# Designing a minibinder against a DUF1844 protein

The target is a DUF1844 domain-containing protein from Acidobacteriota, and the sequence used may be one domain of it. Its site is a largely helical surface bordered by loops.

Target sequence: MFDRQQAESAGPTPASTATSESPSNSASRAGSAEAPTFIGFVAGLVHSAATYLGLAPNPASGKTEVDLKAAQQMIEILSMLERKTKGNLTPEEERFLQNSLTDLRLTYVRVATSQR

The binder has 68 residues and meets the site with two helices.

Starting binder sequence: NKEKKEFIRLLKNVAQGFYFFVISLIEKIAKKNGGKEAKRAAKKIKEIAKRLFKSFMKLLERLEKALD

Here is the predicted structure of the unmutated complex.
């Protein structure tokens, strides 16, 4: 019953590996359903940035307050993720990250100019 | 001490983002399982995650204050 030929070390990584395996399998699954781990992670960071922009209550304090320095740091982290993931995202993931950053940057400027 | 305080503030910001991510994962798992029991378990787990997050944030606040 348990002759797992996967456990035979010959199968997994033949010498011709580097070219083929990176992208295809993930893309086909993500194409019809959301890519829940990456989009979920980005959404968490976006939500945190939004709380620092005063758009939602801070979950630690329960208060709605603005912290522009924290918001800027979150936007910088998301910008770094965009650069590091370039060319490795599904179209849905790429659009979500790009749109989120655009919205956060515009909101940051709006809040910063009204807070002074 | 300024560099240590800035690192603690970065940790707080990242922890909050991660907290929201964990909440969204719990909700997705509960949705896939579908039942009333899954919803009740998810609610309890989210409450535990929130308490742990708040405790961690209080610890970081104390460390930040101690560096003043």
């Amino acid at each position: 019953m348990f002759d797992r030929q996967q456990a035979e070390s010959a199968g997994p990584t033949p010498a011709s590996t580097a070219t083929s395996e990176s992208p295809s399998n993930s893309a086909s699954r993500a194409g019809s359903a959301e890519a829940p781990t990456f989009i979920g992670f980005v959404a968490g960071l976006v939500h945190s940035a939004a709380t620092y922009l005063g758009l939602a209550p801070n979950p630690a304090s329960g208060k709605t307050e603005v912290d522009l320095k924290a918001a800027q740091q979150m936007i910088e982290i998301l910008s770094m993720l965009e650069r590091k993931t370039k060319g490795n995202l599904t179209p849905e993931e790429e659009r979500f990250l790009q749109n989120s950053l655009t919205d956060l940057r515009l909101t940051y400027v709006r809040v910063a100019t009204s807070q002074r | 001490n300024k560099e240590k305080k800035e690192f603690i503030r970065l940790l707080k910001n990242v922890a909050q983002g991660f907290y929201f991510f964990v909440i969204s994962l719990i909700e997705k798992i509960a949705k896939k399982n579908g039942g009333k029991e899954a919803k009740r378990a998810a609610k309890k787990i989210k409450e535990i995650a929130k308490r742990l997050f708040k405790s961690f944030m209080k610890l970081l606040e104390r460390l930040e204050k101690a560096l003043d």

All structures and binding effects here are computed, and none has been measured. Each round edits the working design, the best binder so far, and is judged against it.

## The helical face from G40 to T51

Q: In round 1, what do F21W and K54A do? Binder F21, on helix 1, rests on target T37, G40 and F41, while K54, on helix 2, touches target A60.

A: The pair underperforms in silico and is dropped. W21 keeps G40 and F41 but trades T37 for P36, and A54 makes no lasting contact. The bulkier ring, the lost lysine contact or both could be responsible.

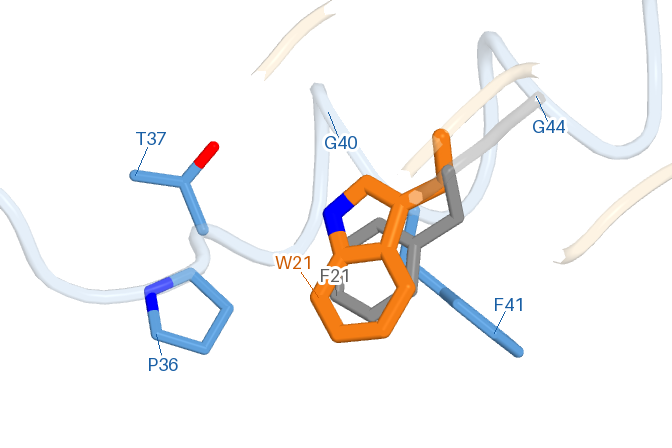
F21W near target T37, G40 and F41, with the old side chain gray, the new one orange and target residues blue. These views use one predicted model apiece and draw its polar contacts as dashes; the text counts only contacts that most of the models share.

Q: Round 2 tries F20I. Binder F20 lies against target G44, H47, S48, T51 and P59. How does isoleucine compare?

A: It is predicted to destabilize the complex greatly, and F20 stays. The binder has no reliable placement. A short, branched side chain probably cannot cover the surface that a flat ring does.

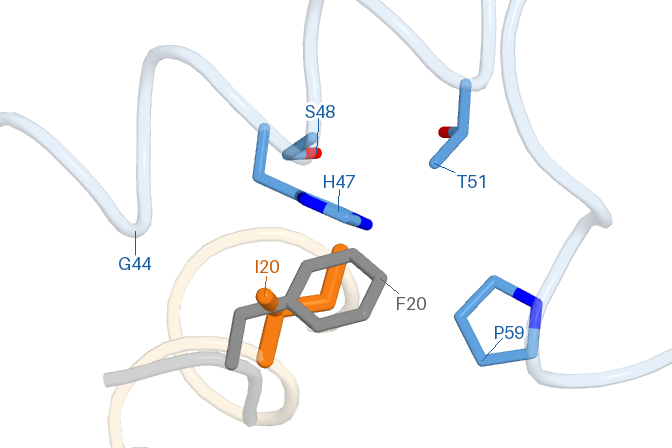
F20I beside target G44, H47, S48, T51 and P59.

Q: Round 3 combines L10S and F21L. Binder L10 grazes target Q73 and I77, and F21 covers T37, G40 and F41. What follows?

A: The variant underperforms badly in silico and is discarded. Its position on the target is uncertain. Both edits remove hydrophobic surface, and their effects cannot be separated.

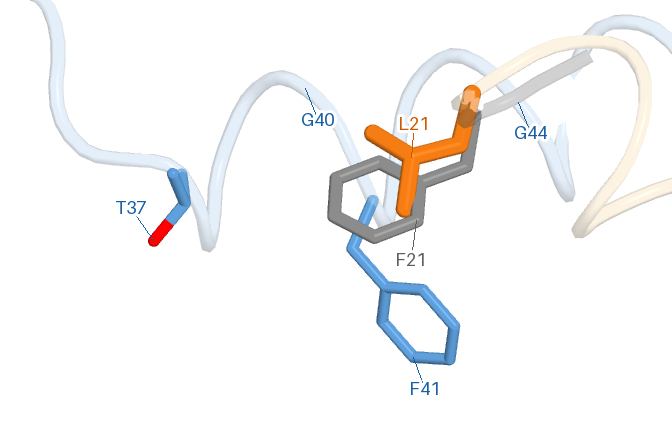
F21L beside target T37, G40, F41 and G44.

Q: Round 4 makes F20M, replacing the ring that spans target G44 to T51 and reaches P59. How does a flexible chain fare?

A: A large destabilization is predicted, with no dependable binding arrangement, so F20 remains. Methionine is hydrophobic too, which suggests that the ring's shape and rigidity matter.

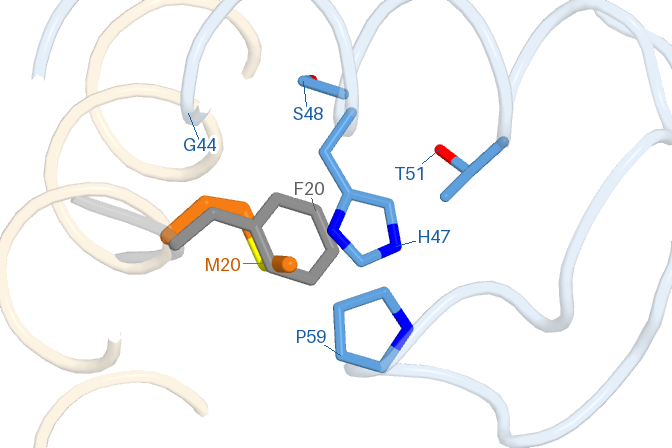
F20M laid onto the earlier design's pose, near target G44, H47, S48 and P59.

## The Y52 and Q73 patch and the adjoining face

Q: Round 5 pairs N13W with F20M. Binder N13 hydrogen-bonds to target Y52 and Q73 and leans on Y52 and A70, while F20 covers the patch around H47. What is the result?

A: This pair falls far short in silico and is set aside. Again the binder cannot be placed with confidence. F20M does that alone, so little is learned about tryptophan.

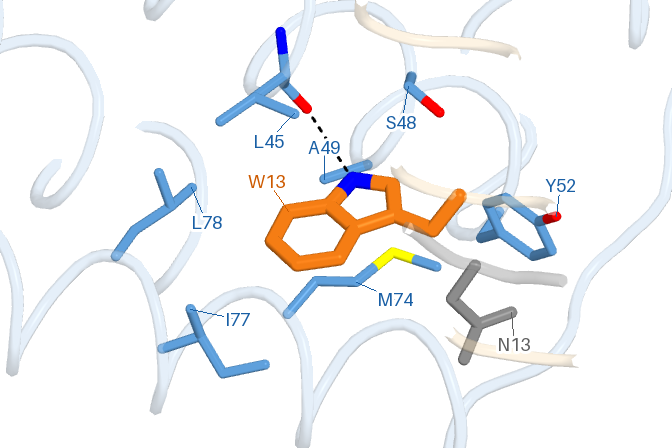
N13W among target L45, S48, Y52, M74 and I77.

Q: Round 6 brings N13R and G17A. Binder N13 bonds to target Y52 and Q73, and G17 only brushes G44, L45 and S48. What happens?

A: The pair is predicted to stabilize the complex and enters the working design. R13 lies against Y52 and A70 and keeps a hydrogen bond to Q73, while A17 meets L45. Binder R9 no longer sits near the like-charged target K69, though binder Q16 loses its S48 packing and T51 hydrogen bond. Arginine's reach may help, as may alanine's helix preference and small methyl group, but neither edit is tested alone.

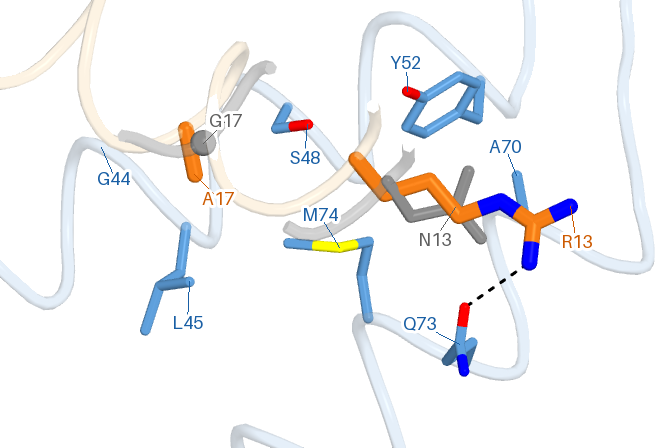
N13R and G17A with target L45, Y52, A70 and Q73.

Q: Round 7 tests F20L, with binder F20 now touching target H47, S48 and P59. What does leucine do there?

A: It is predicted to destabilize the complex severely and is not kept. L20 holds H47 and S48 but loses P59, although binder Q16 regains its bond to T51. The ring may be needed to span the target's helix and loop together.

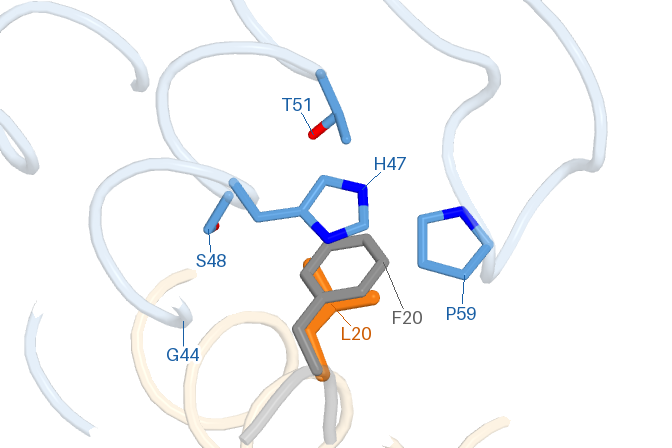
F20L near target H47, S48 and P59.

Q: Round 8 makes F21E and K54R, where binder F21 sits on target G40 and F41, and K54 on A60. How does the design respond?

A: It underperforms heavily in silico, with no trustworthy placement, and both edits are dropped. A carboxylate against a nonpolar patch is the likelier cause, though K54R may contribute.

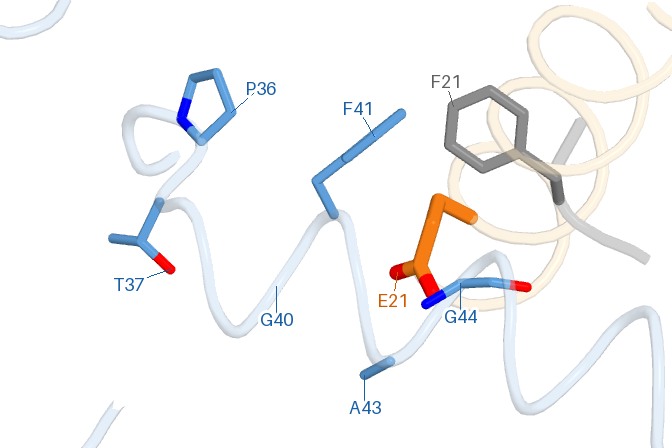
F21E beside target T37, G40, F41 and G44.

Q: Round 9 tries R13K and K50N. Binder R13 contacts target Y52, A70 and Q73, while K50, on helix 2, skims P59. What is the effect?

A: The prediction is a much less stable complex, so the working design stands. K13 keeps all three partners and the Q73 hydrogen bond, N50 still skims P59, and binder Q16 and F20 gain contact with target T51. These contacts do not explain the loss.

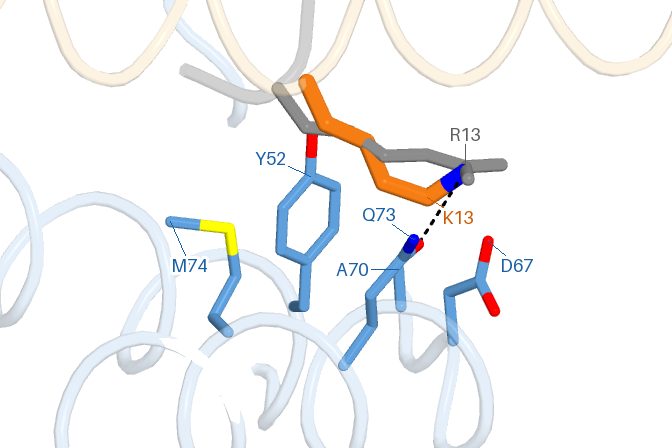
R13K with target Y52, A70 and Q73.

## The edges of the site

Q: Round 10 introduces V14L on helix 1 and S55R on helix 2. Neither old residue steadily touches the target. Does the outcome change?

A: Yes, the pair outperforms in silico, and both edits are carried forward. L14 just reaches target I77, while R55 makes no regular contact. So small a change at the interface explains little. Both new residues favor helices more than the old ones, which may steady the binder.

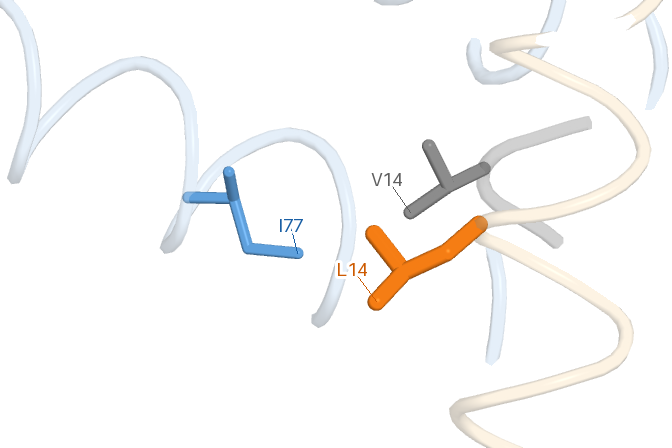
V14L near target I77.

Q: Round 11 makes S24Y, at a helix 1 position with no persistent target contact. What comes of it?

A: This single edit is predicted to stabilize the complex and joins the working design. Y24 settles on target G40, while binder F20 gains contact with G44 and binder M57 with A60. Glycine leaves the target's backbone exposed, probably offering a good seat for a flat ring.

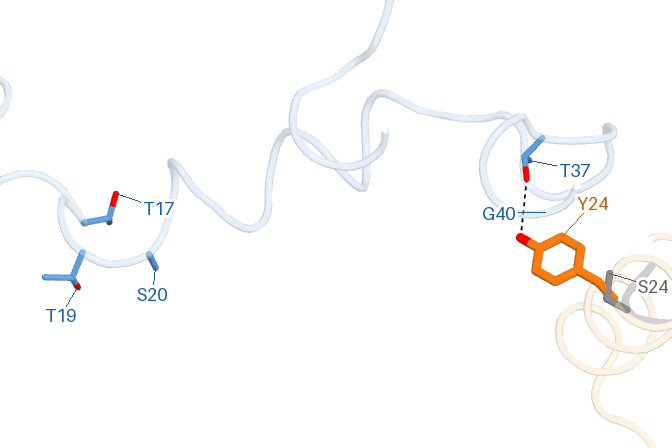
S24Y near target T37 and G40.

Q: Round 12 combines K28R on helix 1 with I45L on helix 2, both at positions lacking steady target contact. How do they fare?

A: They perform about level with the working design in silico and are not adopted. R28 reaches target P36, and L45 of the binder stays out of contact. A touch on this outlying loop seems to add little.

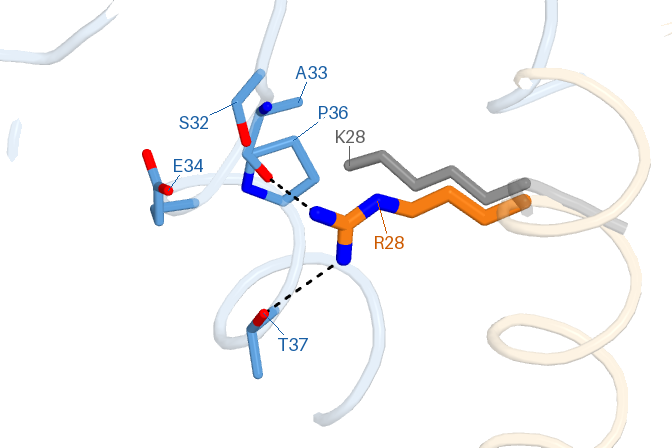
K28R near target E34, P36 and T37.

## Along the binder's first helix

Q: Round 13 tests R13Q. Binder R13 rests on target Y52 and A70 and hydrogen-bonds to Q73. What does glutamine give?

A: It is predicted to destabilize the complex sharply, so R13 stays. Q13 keeps those contacts, but binder R9 again lies near target K69. That repulsion may contribute, yet it does not appear with lysine in round 9. Arginine's long reach and flat guanidinium group may be what both replacements lack.

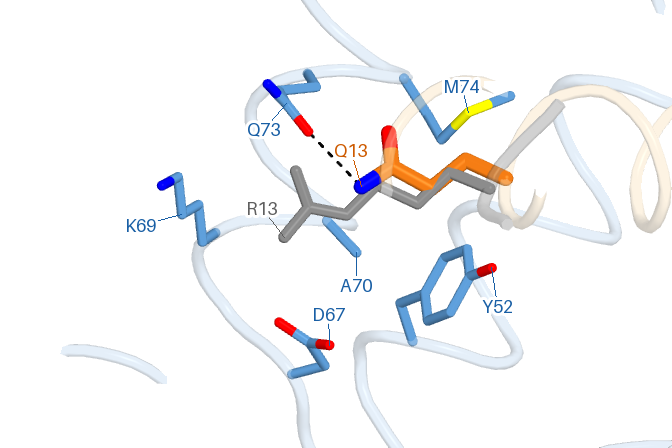
R13Q with target Y52, K69, A70 and Q73.

Q: Round 14 makes Q16Y and F21Y. Binder Q16 hydrogen-bonds to target S48 and touches Y52 and P59, while F21 covers G40 and F41. What results?

A: The variant underperforms by a wide margin in silico and is dropped. No convincing bound arrangement emerges. A ring at 16 may crowd the interface, or a hydroxyl at 21 may lack a partner.

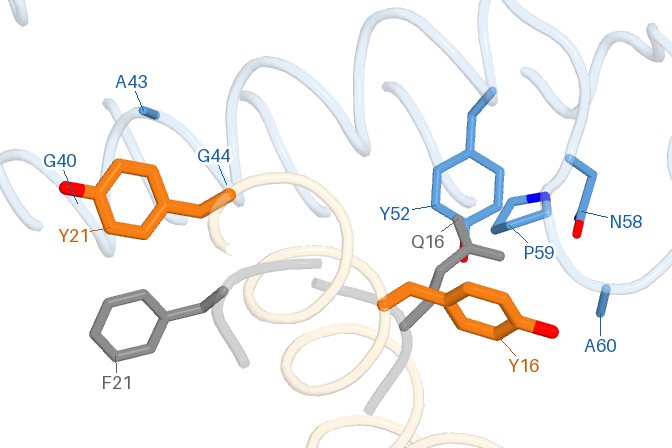
Q16Y and F21Y near target G40, G44, Y52 and P59.

Q: Round 15 applies F20E and F21L to the binder rings that cover target G44, H47, S48 and P59, and G40 and F41, respectively. What is the outcome?

A: A major destabilization is predicted, and both rings stay. The binder's placement becomes uncertain, plausibly because much of its flat nonpolar surface is gone and a charge now faces the site.

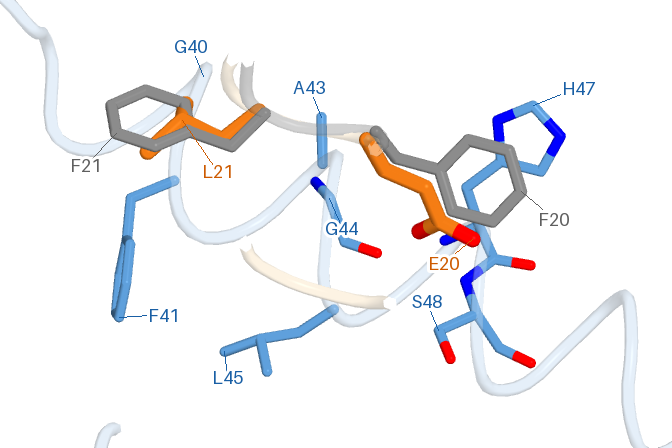
F20E and F21L laid onto the earlier design's pose, near target G40, F41, G44 and H47.

Q: Round 16 pairs K28R with I29A. Neither binder K28 nor I29 holds a target contact. What happens?

A: Predicted stability is essentially unchanged, and neither edit is kept. R28 hydrogen-bonds to the backbone of target S32 and A33, binder K32 meets A33, and A29 touches nothing consistently. This stretch of target may be too mobile to reward new contacts.

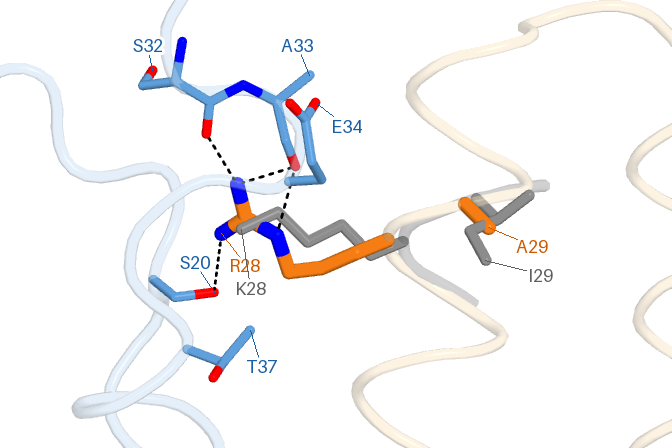
K28R and I29A near target S32, A33 and E34.

Q: Round 17 tries R13K and L14V. Binder R13 engages target Y52, A70 and Q73, and L14 lightly touches I77. How does the pair compare?

A: It underperforms greatly in silico and is discarded. K13 retains the same partners, while V14 loses I77. Both lysine variants fare poorly, which points toward a preference for arginine, although each carries a second edit.

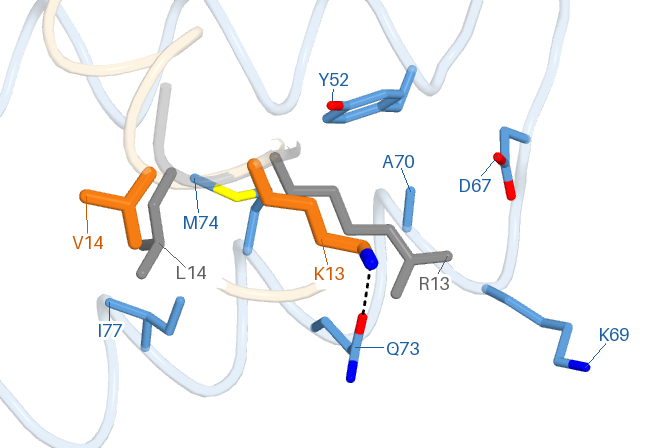
R13K and L14V with target Y52, A70, Q73 and I77.

Q: Round 18 makes A17L, where binder A17 sits against target L45. What does a larger side chain do?

A: It is predicted to destabilize the complex strongly, and A17 remains. L17 touches target F41 and G44 as well as L45, but more contact need not mean a better fit. Leucine probably crowds a spot where the helices come close.

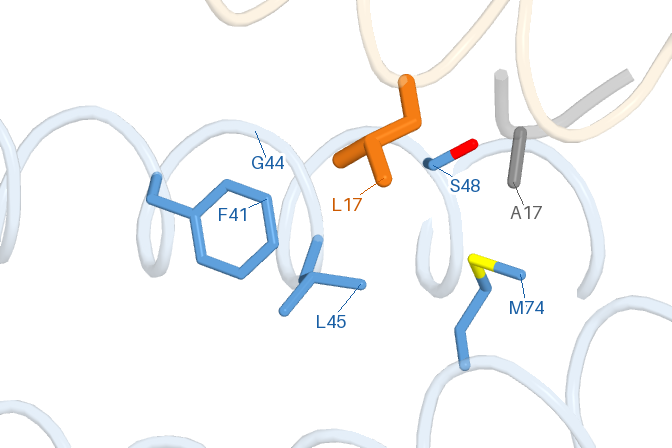
A17L against target F41, G44 and L45.

Q: Round 19 combines Q16L and L25Q. Binder Q16 bonds to target S48 and touches Y52 and P59, while L25 has no stable target contact. What is the effect?

A: The pair roughly matches the working design in silico and is not carried forward. L16 nestles against S48, T51, Y52 and P59, and Q25 grazes the loop from E34 to T37. Nonpolar packing may make up for the lost hydrogen bond.

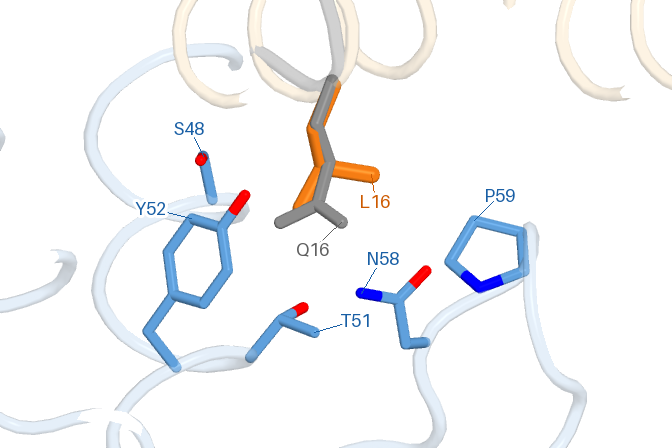
Q16L near target S48, T51, Y52 and P59, with the old binder laid onto the new pose.

## What the target asks of a binder

The best design is the one from round 11, carrying N13R, V14L, G17A, S24Y and S55R. It far outperforms the starting binder in silico, and its interface is modelled with confidence.

Final binder sequence: NKEKKEFIRLLKRLAQAFYFFVIYLIEKIAKKNGGKEAKRAAKKIKEIAKRLFKRFMKLLERLEKALD

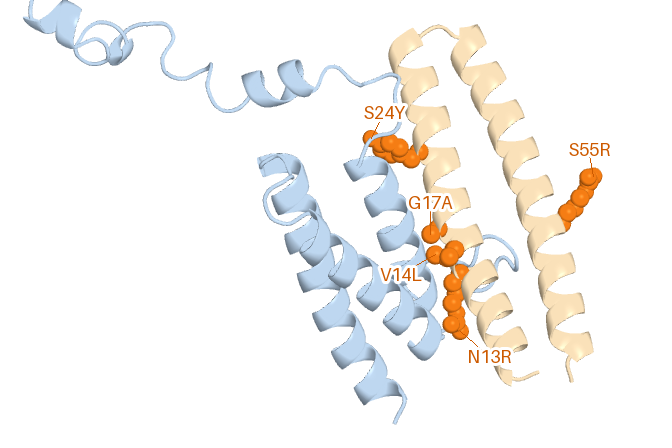
The whole final complex, with the target pale blue, the binder pale orange and side chains that differ from the start as orange spheres.

The predictions favor flat rings on binder helix 1 facing the target's glycine-bearing helix: F20 over G44, H47, S48 and P59, F21 over G40 and F41, and Y24 on G40. The case for F21 is less direct, since it is only ever replaced alongside another edit. They also favor arginine at 13, against target Y52, A70 and Q73, and a small residue at 17, against L45. Position 16 appears to accept glutamine or leucine, and L14 and R55 help as a pair.

Around this core, binder Y19, F53, K54 and M57 cover the target's P59 and A60 loop, and binder K32 forms a salt bridge with target E34, though their individual worth is untested. The predictions argue against nonaromatic residues at 20, bulk at 17, and glutamine or probably lysine at 13. Extra contacts from position 28 to the target's S32 to P36 stretch bring no clear predicted gain.